Fitting a nanobody to a CdiA-CT RNase A domain

A site that mixes nonpolar strands with charged and polar loops poses a chemical problem: a binder must cover greasy surface without leaving the polar groups around it short of partners. The site considered here belongs to a bacterial CdiA-CT RNase A domain-containing protein from Acidobacteriota.

Target sequence: MRLSTTPAVLLLALGGLVACQPPGSSGASAAAPPQSERSGASSAAGPARDLSQDEAAGGHILRKHVGRTDDELLERLDHERNISGASTYTDRTTAERVVGAAIARSQDRIQHWLNRSGGHPNLVLDYDSDHPIGRTINRGESLSRPCSHALVVLKYDPPSGYYVLTSYPECR

Starting nanobody: EVQLVESGGGLVQAGGSLRLSCAASGSPVSIDQVGWYRQAPGKQRVVVASIDADGDTDYSNSVKGRFTISRDNAKNTVYLQMNSLKPEDTAVYYCWLLDDGGNIYWGQGTQVTVSS

The predicted pose of the binder on its target:
């Protein structure tokens, strides 16, 4: 005889308590409000670069310069006797964001380079981050150091494009 | 290990000239591109000039017509002829080299000071 079991409502209370975990339920979905908090950084915006397309075109960032351990960097120094250091981005997300930002920041240089009528030597871009983006071990050292500078090398890929040949963190 | 050795820096009056040299030593390296960067005090390192394996060159706008990059493959050396120097050209000049494997090597730098 009692209908009104508080249907309470309670159900209603749900609304106010949008689960701290939106339906996506991954910690990533907490990104919705935090996006404004990241705007405090002075990093140039721009779309993240999909480095898998660059790798397919001839680039070698993902296999050489992403997510490497200190042991892997040391092994690279042992096998590549010519290099003075071995570097890695922290992870793929960082590498793609940094490369995308470097490209976005350099659009005028890139457009002038693409539009020249002569040959197209590789274009080397510099990018500085406010935070460490990866690590480097210099030859003769045994531990990596965090780095906030990146080099990005673009290779002309006619008729009207380019791909990212390589990119890695560099300590200044 | 590959080492880049710069020479030819120094003090020069405005309107003068200098020729920088960069010689690669150590293990043999298949060179894709070589060039020069410069860094003025308190500023970021910026491109000056580059030359690739085909002999194609690139220059920053601030140096076009005044600077000339060239290479001597037999000596494994790259040169930067700097004419009509200005006080704004004062910087540490770094040689750099990109090999076919995508590695970049840097020299220690040579100081160029242009007095007015």
């Amino acid at each position: 005889m009692r209908l009104s079991t508080t249907p309470a409502v309670l159900l209603l209370a749900l609304g106010g308590l949008v689960a701290c975990q939106p339906p996506g339920s991954s910690g990533a979905s907490a990104a919705a409000p935090p996006q404004s908090e990241r705007s405090g950084a002075s990093s140039a915006a721009g779309p993240a670069r999909d480095l898998s397309q660059d790798e397919a075109a001839g680039g070698h960032i993902l296999r050489k310069h992403v997510g490497r351990t200190d042991d892997e960097l040391l092994e690279r120094l042992d096998h590549e006797r010519n290099i003075s250091g071995a570097s890695t981005y922290t992870d793929r997300t960082t590498a793609e964001r940094v490369v995308g930002a470097a490209i976005a920041r350099s659009q005028d240089r890139i457009q002038h380079w693409l539009n020249r009528s002569g040959g197209h030597p590789n274009l080397v871009l510099d990018y500085d981050s406010d935070h460490p983006i990866g690590r480097t071990i210099n030859r003769g050292e045994s531990l990596s150091r965090p780095c906030s500078h990146a080099l990005v090398v673009l290779k002309y890929d006619p008729p009207s494009g380019y791909y990212v040949l390589t990119s890695y963190p560099e300590c200044r | 290990e590959v080492q880049l050795v710069e020479s030819g820096g120094g003090l020069v009056q405005a309107g003068g000239s200098l020729r920088l040299s960069c010689a690669a030593s150590g293990s043999p390296v298949s060179i894709d591109q070589v060039g020069w960067y410069r860094q003025a005090p308190g500023k970021q390192r910026v491109v000056v000039a580059s030359i690739d394996a085909d002999g194609d060159t690139d220059y920053s706008n601030s140096v076009k017509g005044r600077f000339t990059i060239s290479r001597d493959n037999a000596k494994n050396t790259v040169y930067l002829q700097m004419n009509s120097l200005k006080p704004e050209d004062t910087a540490v000049y770094y040689c750099w080299l990109l090999d076919d494997g995508g590695n970049i090597y840097w020299g220690q730098g040579t100081q160029v000071t242009v007095s007015s």

Residues are numbered sequentially along each chain, not by an antibody scheme. All structures and binding outcomes here are computed, not measured.

Step 1. If the binder takes on Gly102→Leu + Asn103→Gly, its engagement with the target will likely be severely impaired. In the starting CDR3, Gly102 grazes target His60, Thr166 and Tyr168, while Asn103 hydrogen-bonds to target Arg76 and rests against Ile83. The variant cannot be placed reliably, so crowding by leucine and loss of the amide are only possible causes.

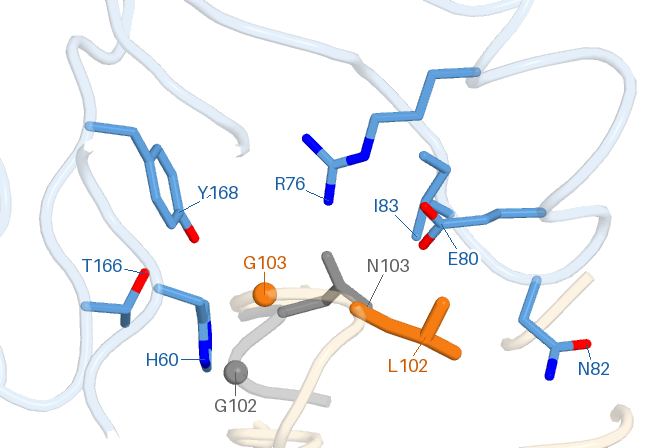
Gly102→Leu + Asn103→Gly laid onto the earlier pose near target His60, Arg76, Ile83 and Tyr168, with old side chains gray, new ones orange and target residues blue. Only one of the repeated predictions is pictured each time, with dashes for its possible hydrogen bonds; some don't hold up in repeat predictions, and the text doesn't count them.

Step 2. The interface with Gln33→Glu is likely far worse than that of the running best. In CDR1, Gln33 lies against target Pro121 and Asn122 and hydrogen-bonds to the latter's backbone and side chain. No dependable pose emerges for glutamate, which has a similar shape but is charged and lacks the amide donor that this spot probably needs.

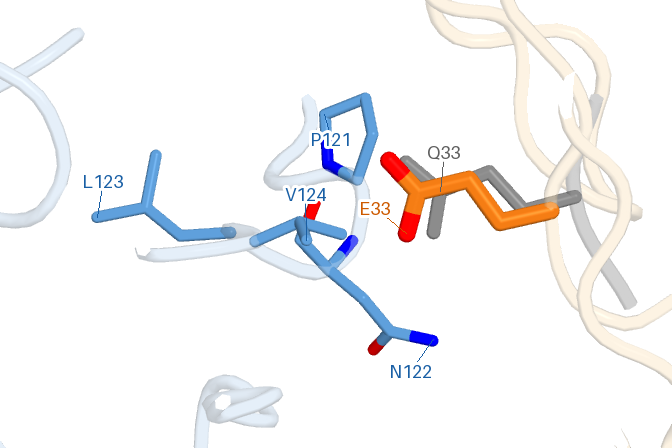
Gln33→Glu laid onto the earlier pose beside target Pro121 and Asn122.

Step 3. The swap Gly101→Gln is made in CDR3, and predicted binding is essentially unchanged. The backbone hydrogen bonds to target His60 and Lys64 persist. As the pose shifts, binder Val47 meets target Val124, while the links from binder Arg45 to target Asp126 and from binder Ile104 to target Tyr168 break. Glycine stays.

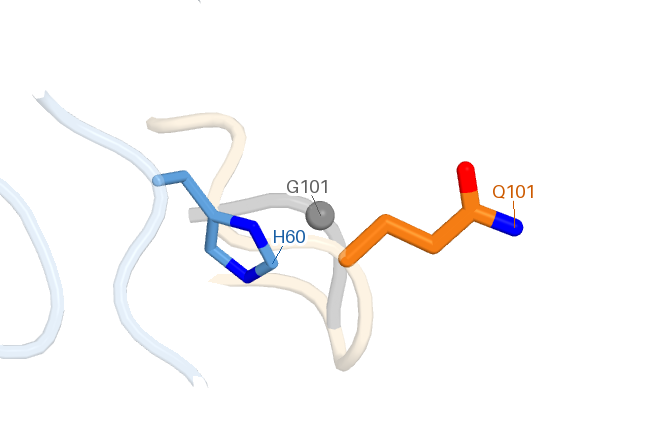
Gly101→Gln beside target His60.

Step 4. With Gly101→Thr, engagement will likely be preserved. The backbone still bonds to target His60, though not Lys64, and binder Pro28 and Ile104 lose their backbone bonds to target Asn82 and Tyr168, respectively. These bonds apparently matter little. The starting design remains the running best.

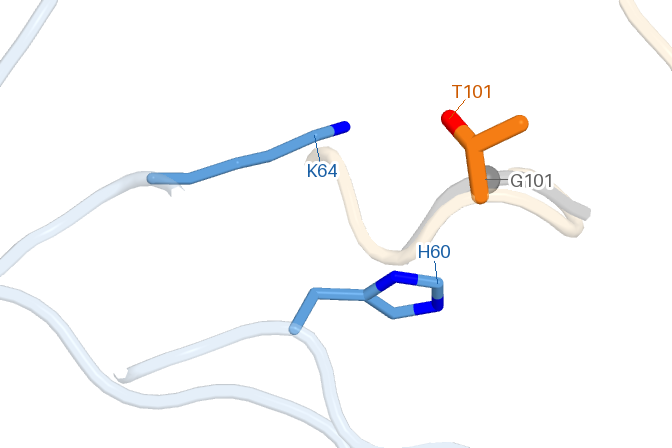
Gly101→Thr near target His60 and Lys64, with the old binder laid onto the new pose.

Step 5. The interface with Pro28→Gly + Asp52→Asn is likely better than that of the running best. In CDR1, position 28 exchanges a backbone hydrogen bond to target Asn82 for a glancing contact. In CDR2, position 52 only skims target Pro121 before and after. The pose shifts, but the contacts do not explain the gain; a freer loop or the removal of a charge may contribute. Both swaps are carried forward.

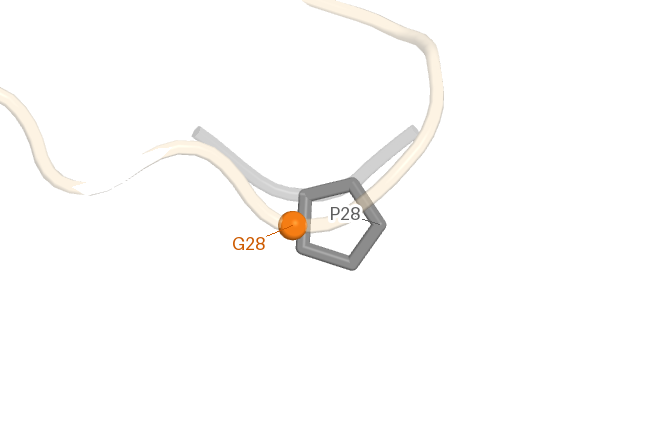
Pro28→Gly, with no target residue close enough to draw.

Step 6. The binder receives Thr57→Asn + Tyr105→His, and the predicted outcome is a decline. Position 57 in CDR2 keeps its backbone bond to target Arg116. In CDR3, histidine sits against target Asn82 and Ile83 as tyrosine does, and both it and binder Asp99 gain hydrogen bonds to Asn82. These may not compensate for the smaller, more polar ring, although neither swap is tested alone.

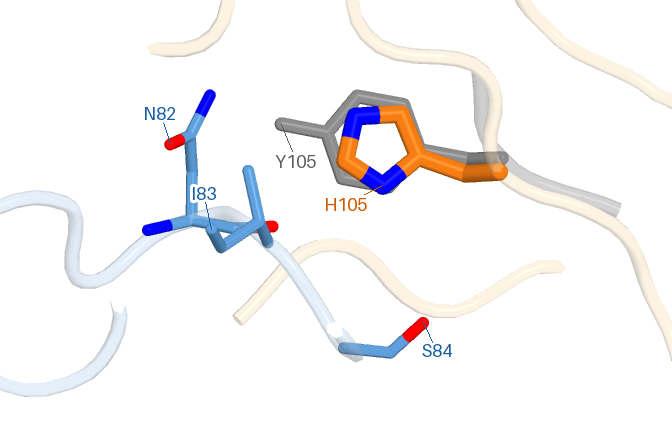
Tyr105→His beside target Asn82, Ile83 and Ser84.

Step 7. If the binder takes on Gly28→Ser + Asp58→Arg, engagement will likely be greatly impaired. Gly28 hardly reaches target Asn82, whereas Asp58 in CDR2 contacts target Pro121 and forms a salt bridge with Arg116. Repulsion between two arginines is a plausible cause, but the variant has no trustworthy pose to support it.

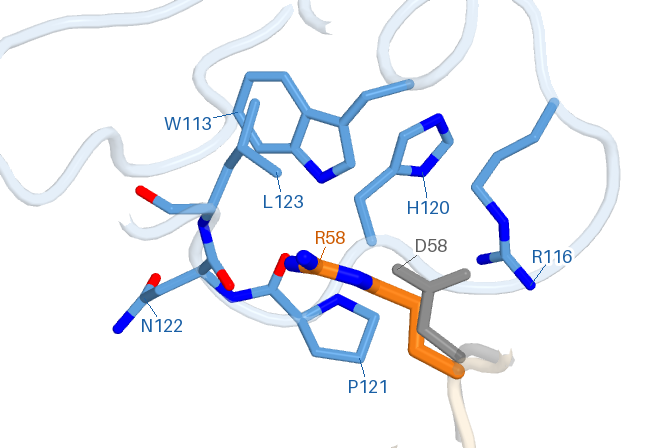
Asp58→Arg laid onto the earlier pose near target Trp113, Arg116 and Pro121.

Step 8. For Thr57→Lys + Tyr105→Arg, the modelled interface is far worse than that of the running best. Lys57 retains the backbone bond to target Arg116. Arg105 bonds to the backbone of target Asn82 but gives up Ile83, a nonpolar partner probably better suited to a ring. Binder Val2 and Gln33 also each lose a hydrogen bond, to target Asn82 and Asn122 respectively.

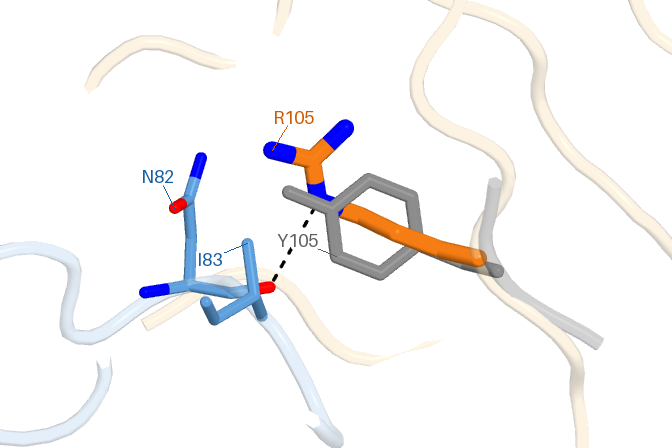
Tyr105→Arg beside target Asn82 and Ile83.

Step 9. The pair Ser27→Arg + Thr57→Val brings no appreciable change in predicted binding. Position 27 in CDR1 stays at the fringe of target Asn82. Position 57 still reaches target Arg116 through its backbone, which may explain why threonine's hydroxyl seems dispensable. Neither swap is kept.

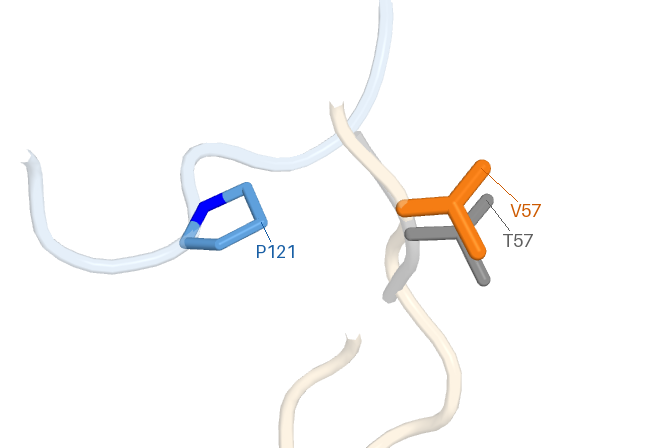
Thr57→Val near target Pro121.

Step 10. With Asn52→Leu + Asp58→Tyr, engagement will likely be much weaker. Leu52 presses more closely on target Pro121, but Tyr58 leaves target Arg116 and Pro121 for Arg109. Binder Gln33 loses a hydrogen bond to target Asn122, and binder Asp56 parts from target Gly119. Either new side chain could be displacing the binder from this loop.

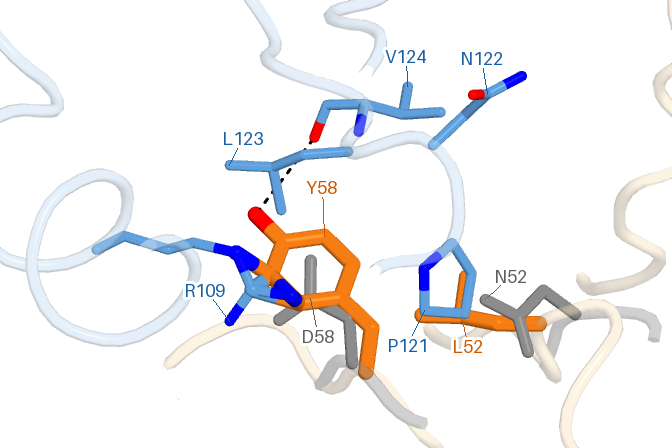
Asn52→Leu + Asp58→Tyr near target Arg109, Pro121 and Asn122, with the old binder laid onto the new pose.

Step 11. The interface with Asp56→Tyr + Gly101→His is likely worse than that of the running best. In CDR2, tyrosine keeps aspartate's contacts with target Gly119 and Pro121 and adds Gly118. His101 loses the backbone bond to target Lys64 and only brushes that residue and His60. Since Thr101 loses the same bond without penalty, that loss alone does not explain the decline.

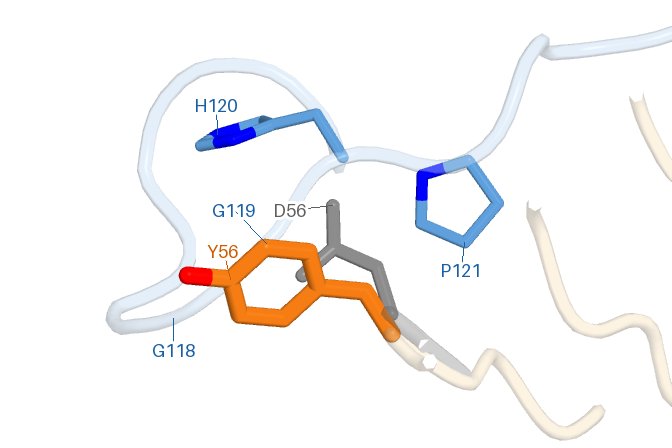
Asp56→Tyr near target Gly118, Gly119 and Pro121, with the old binder laid onto the new pose.

Step 12. CDR1 receives Ser27→Lys + Val29→Asn, and computed binding stays about the same. Both positions merely graze target Asn82 before and after, so their chemistry probably counts for little. Binder Tyr105 gains a hydrogen bond to that residue without evident benefit, and the running best is unchanged.

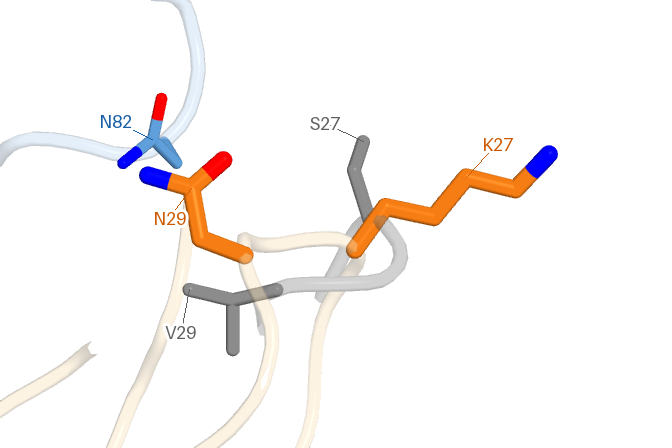
Ser27→Lys + Val29→Asn near target Asn82.

Step 13. If the binder takes on Asp58→Leu + Ile104→Phe, engagement will likely be enhanced. Leu58 gives up the salt bridge but still lies against target Arg116 and Pro121, and now also Trp113. In CDR3, Phe104 keeps the backbone bond to target Tyr168 and adds packing against target Val124, Leu151 and Val153. Nonpolar burial plausibly outweighs the lost charge pair, though neither swap can be credited alone, and the shifted pose also separates binder Arg45 from the like-charged target Arg172. Both swaps are carried forward.

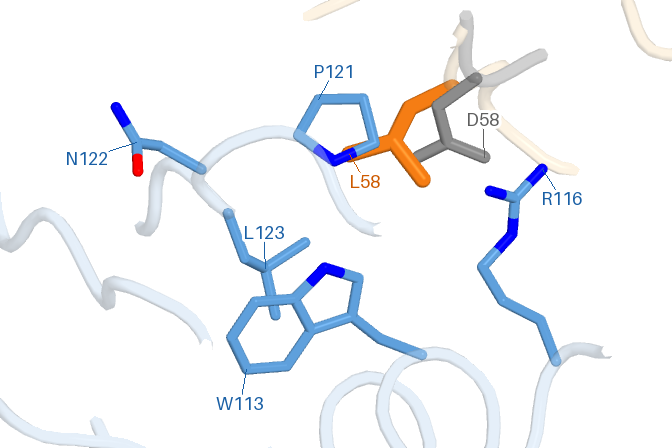
Asp58→Leu beside target Trp113, Arg116 and Pro121.

Step 14. The interface with Leu98→Phe is likely better than that of the running best. At this CDR3 position, leucine rests on the polar target Asn122, whereas phenylalanine reaches Val153, Leu165 and Thr166 on the target's strands. This largely nonpolar surface appears to suit the ring, even though binder Gly101 loses its backbone bond to target His60. The swap is kept.

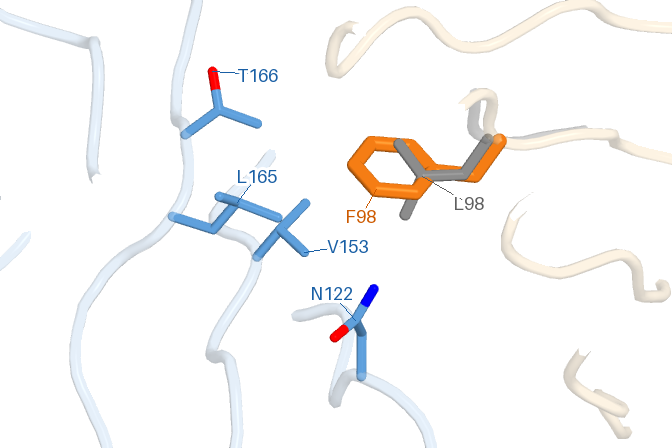
Leu98→Phe among target Asn122, Val153, Leu165 and Thr166.

Step 15. The swap Asn52→Tyr is made, and the predicted outcome is a steep decline. Asn52 by now fits against target Pro121, and the variant yields no reliable pose. There may be too little room for a ring, or a preference for a small polar group, which would also fit the result with Leu52.

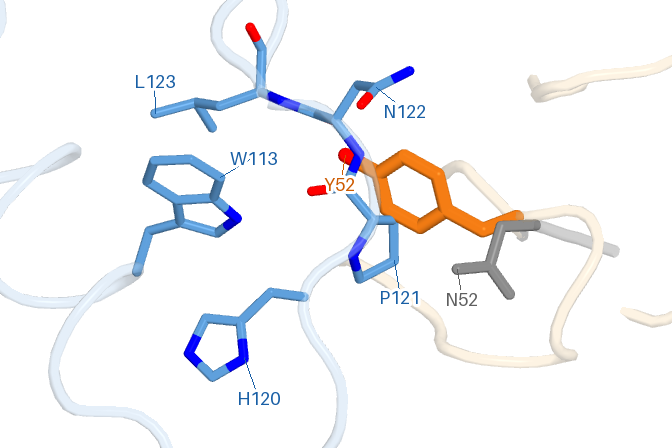
Asn52→Tyr laid onto the earlier pose near target Trp113, Pro121 and Asn122.

The overall best is the design from step 14, carrying Pro28→Gly + Asp52→Asn + Asp58→Leu + Leu98→Phe + Ile104→Phe. Its interface is confidently modelled, and its predicted binding is far better than that of the start.

Final nanobody: EVQLVESGGGLVQAGGSLRLSCAASGSGVSIDQVGWYRQAPGKQRVVVASINADGDTLYSNSVKGRFTISRDNAKNTVYLQMNSLKPEDTAVYYCWLFDDGGNFYWGQGTQVTVSS

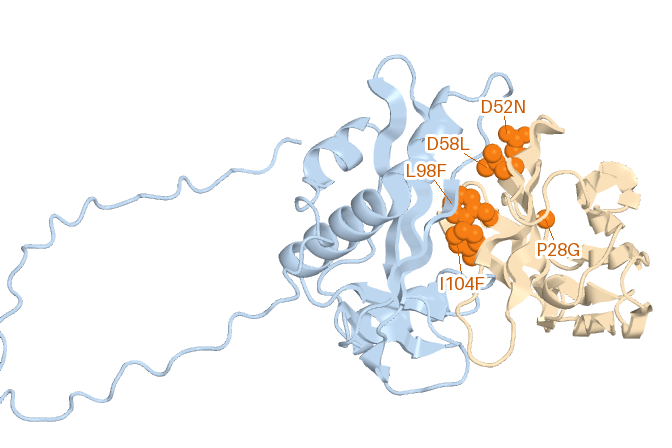
The final complex, with the target pale blue, the binder pale orange and side chains that differ from the start as orange spheres.

The predictions favor a binder that covers the target's strands with aromatic rings, supplied by Phe98, Phe104 and Trp106, with the clearest evidence for Phe98. They also favor Leu58 against target Trp113, Arg116 and Pro121, at least alongside Phe104. Around this packing, binder Gln33 offers an amide to target Asn122, binder Asn103 bonds to target Arg76, and binder Tyr105 covers target Asn82 and Ile83. Binder positions 27, 29, 57 and 101 appear to tolerate some variation. The predictions argue directly against glutamate at 33 and tyrosine at 52. Less certainly, because the swaps come in pairs, they discourage leucine at 52, arginine or tyrosine at 58, histidine or arginine at 105, and disturbing the binder's Gly102 and Asn103.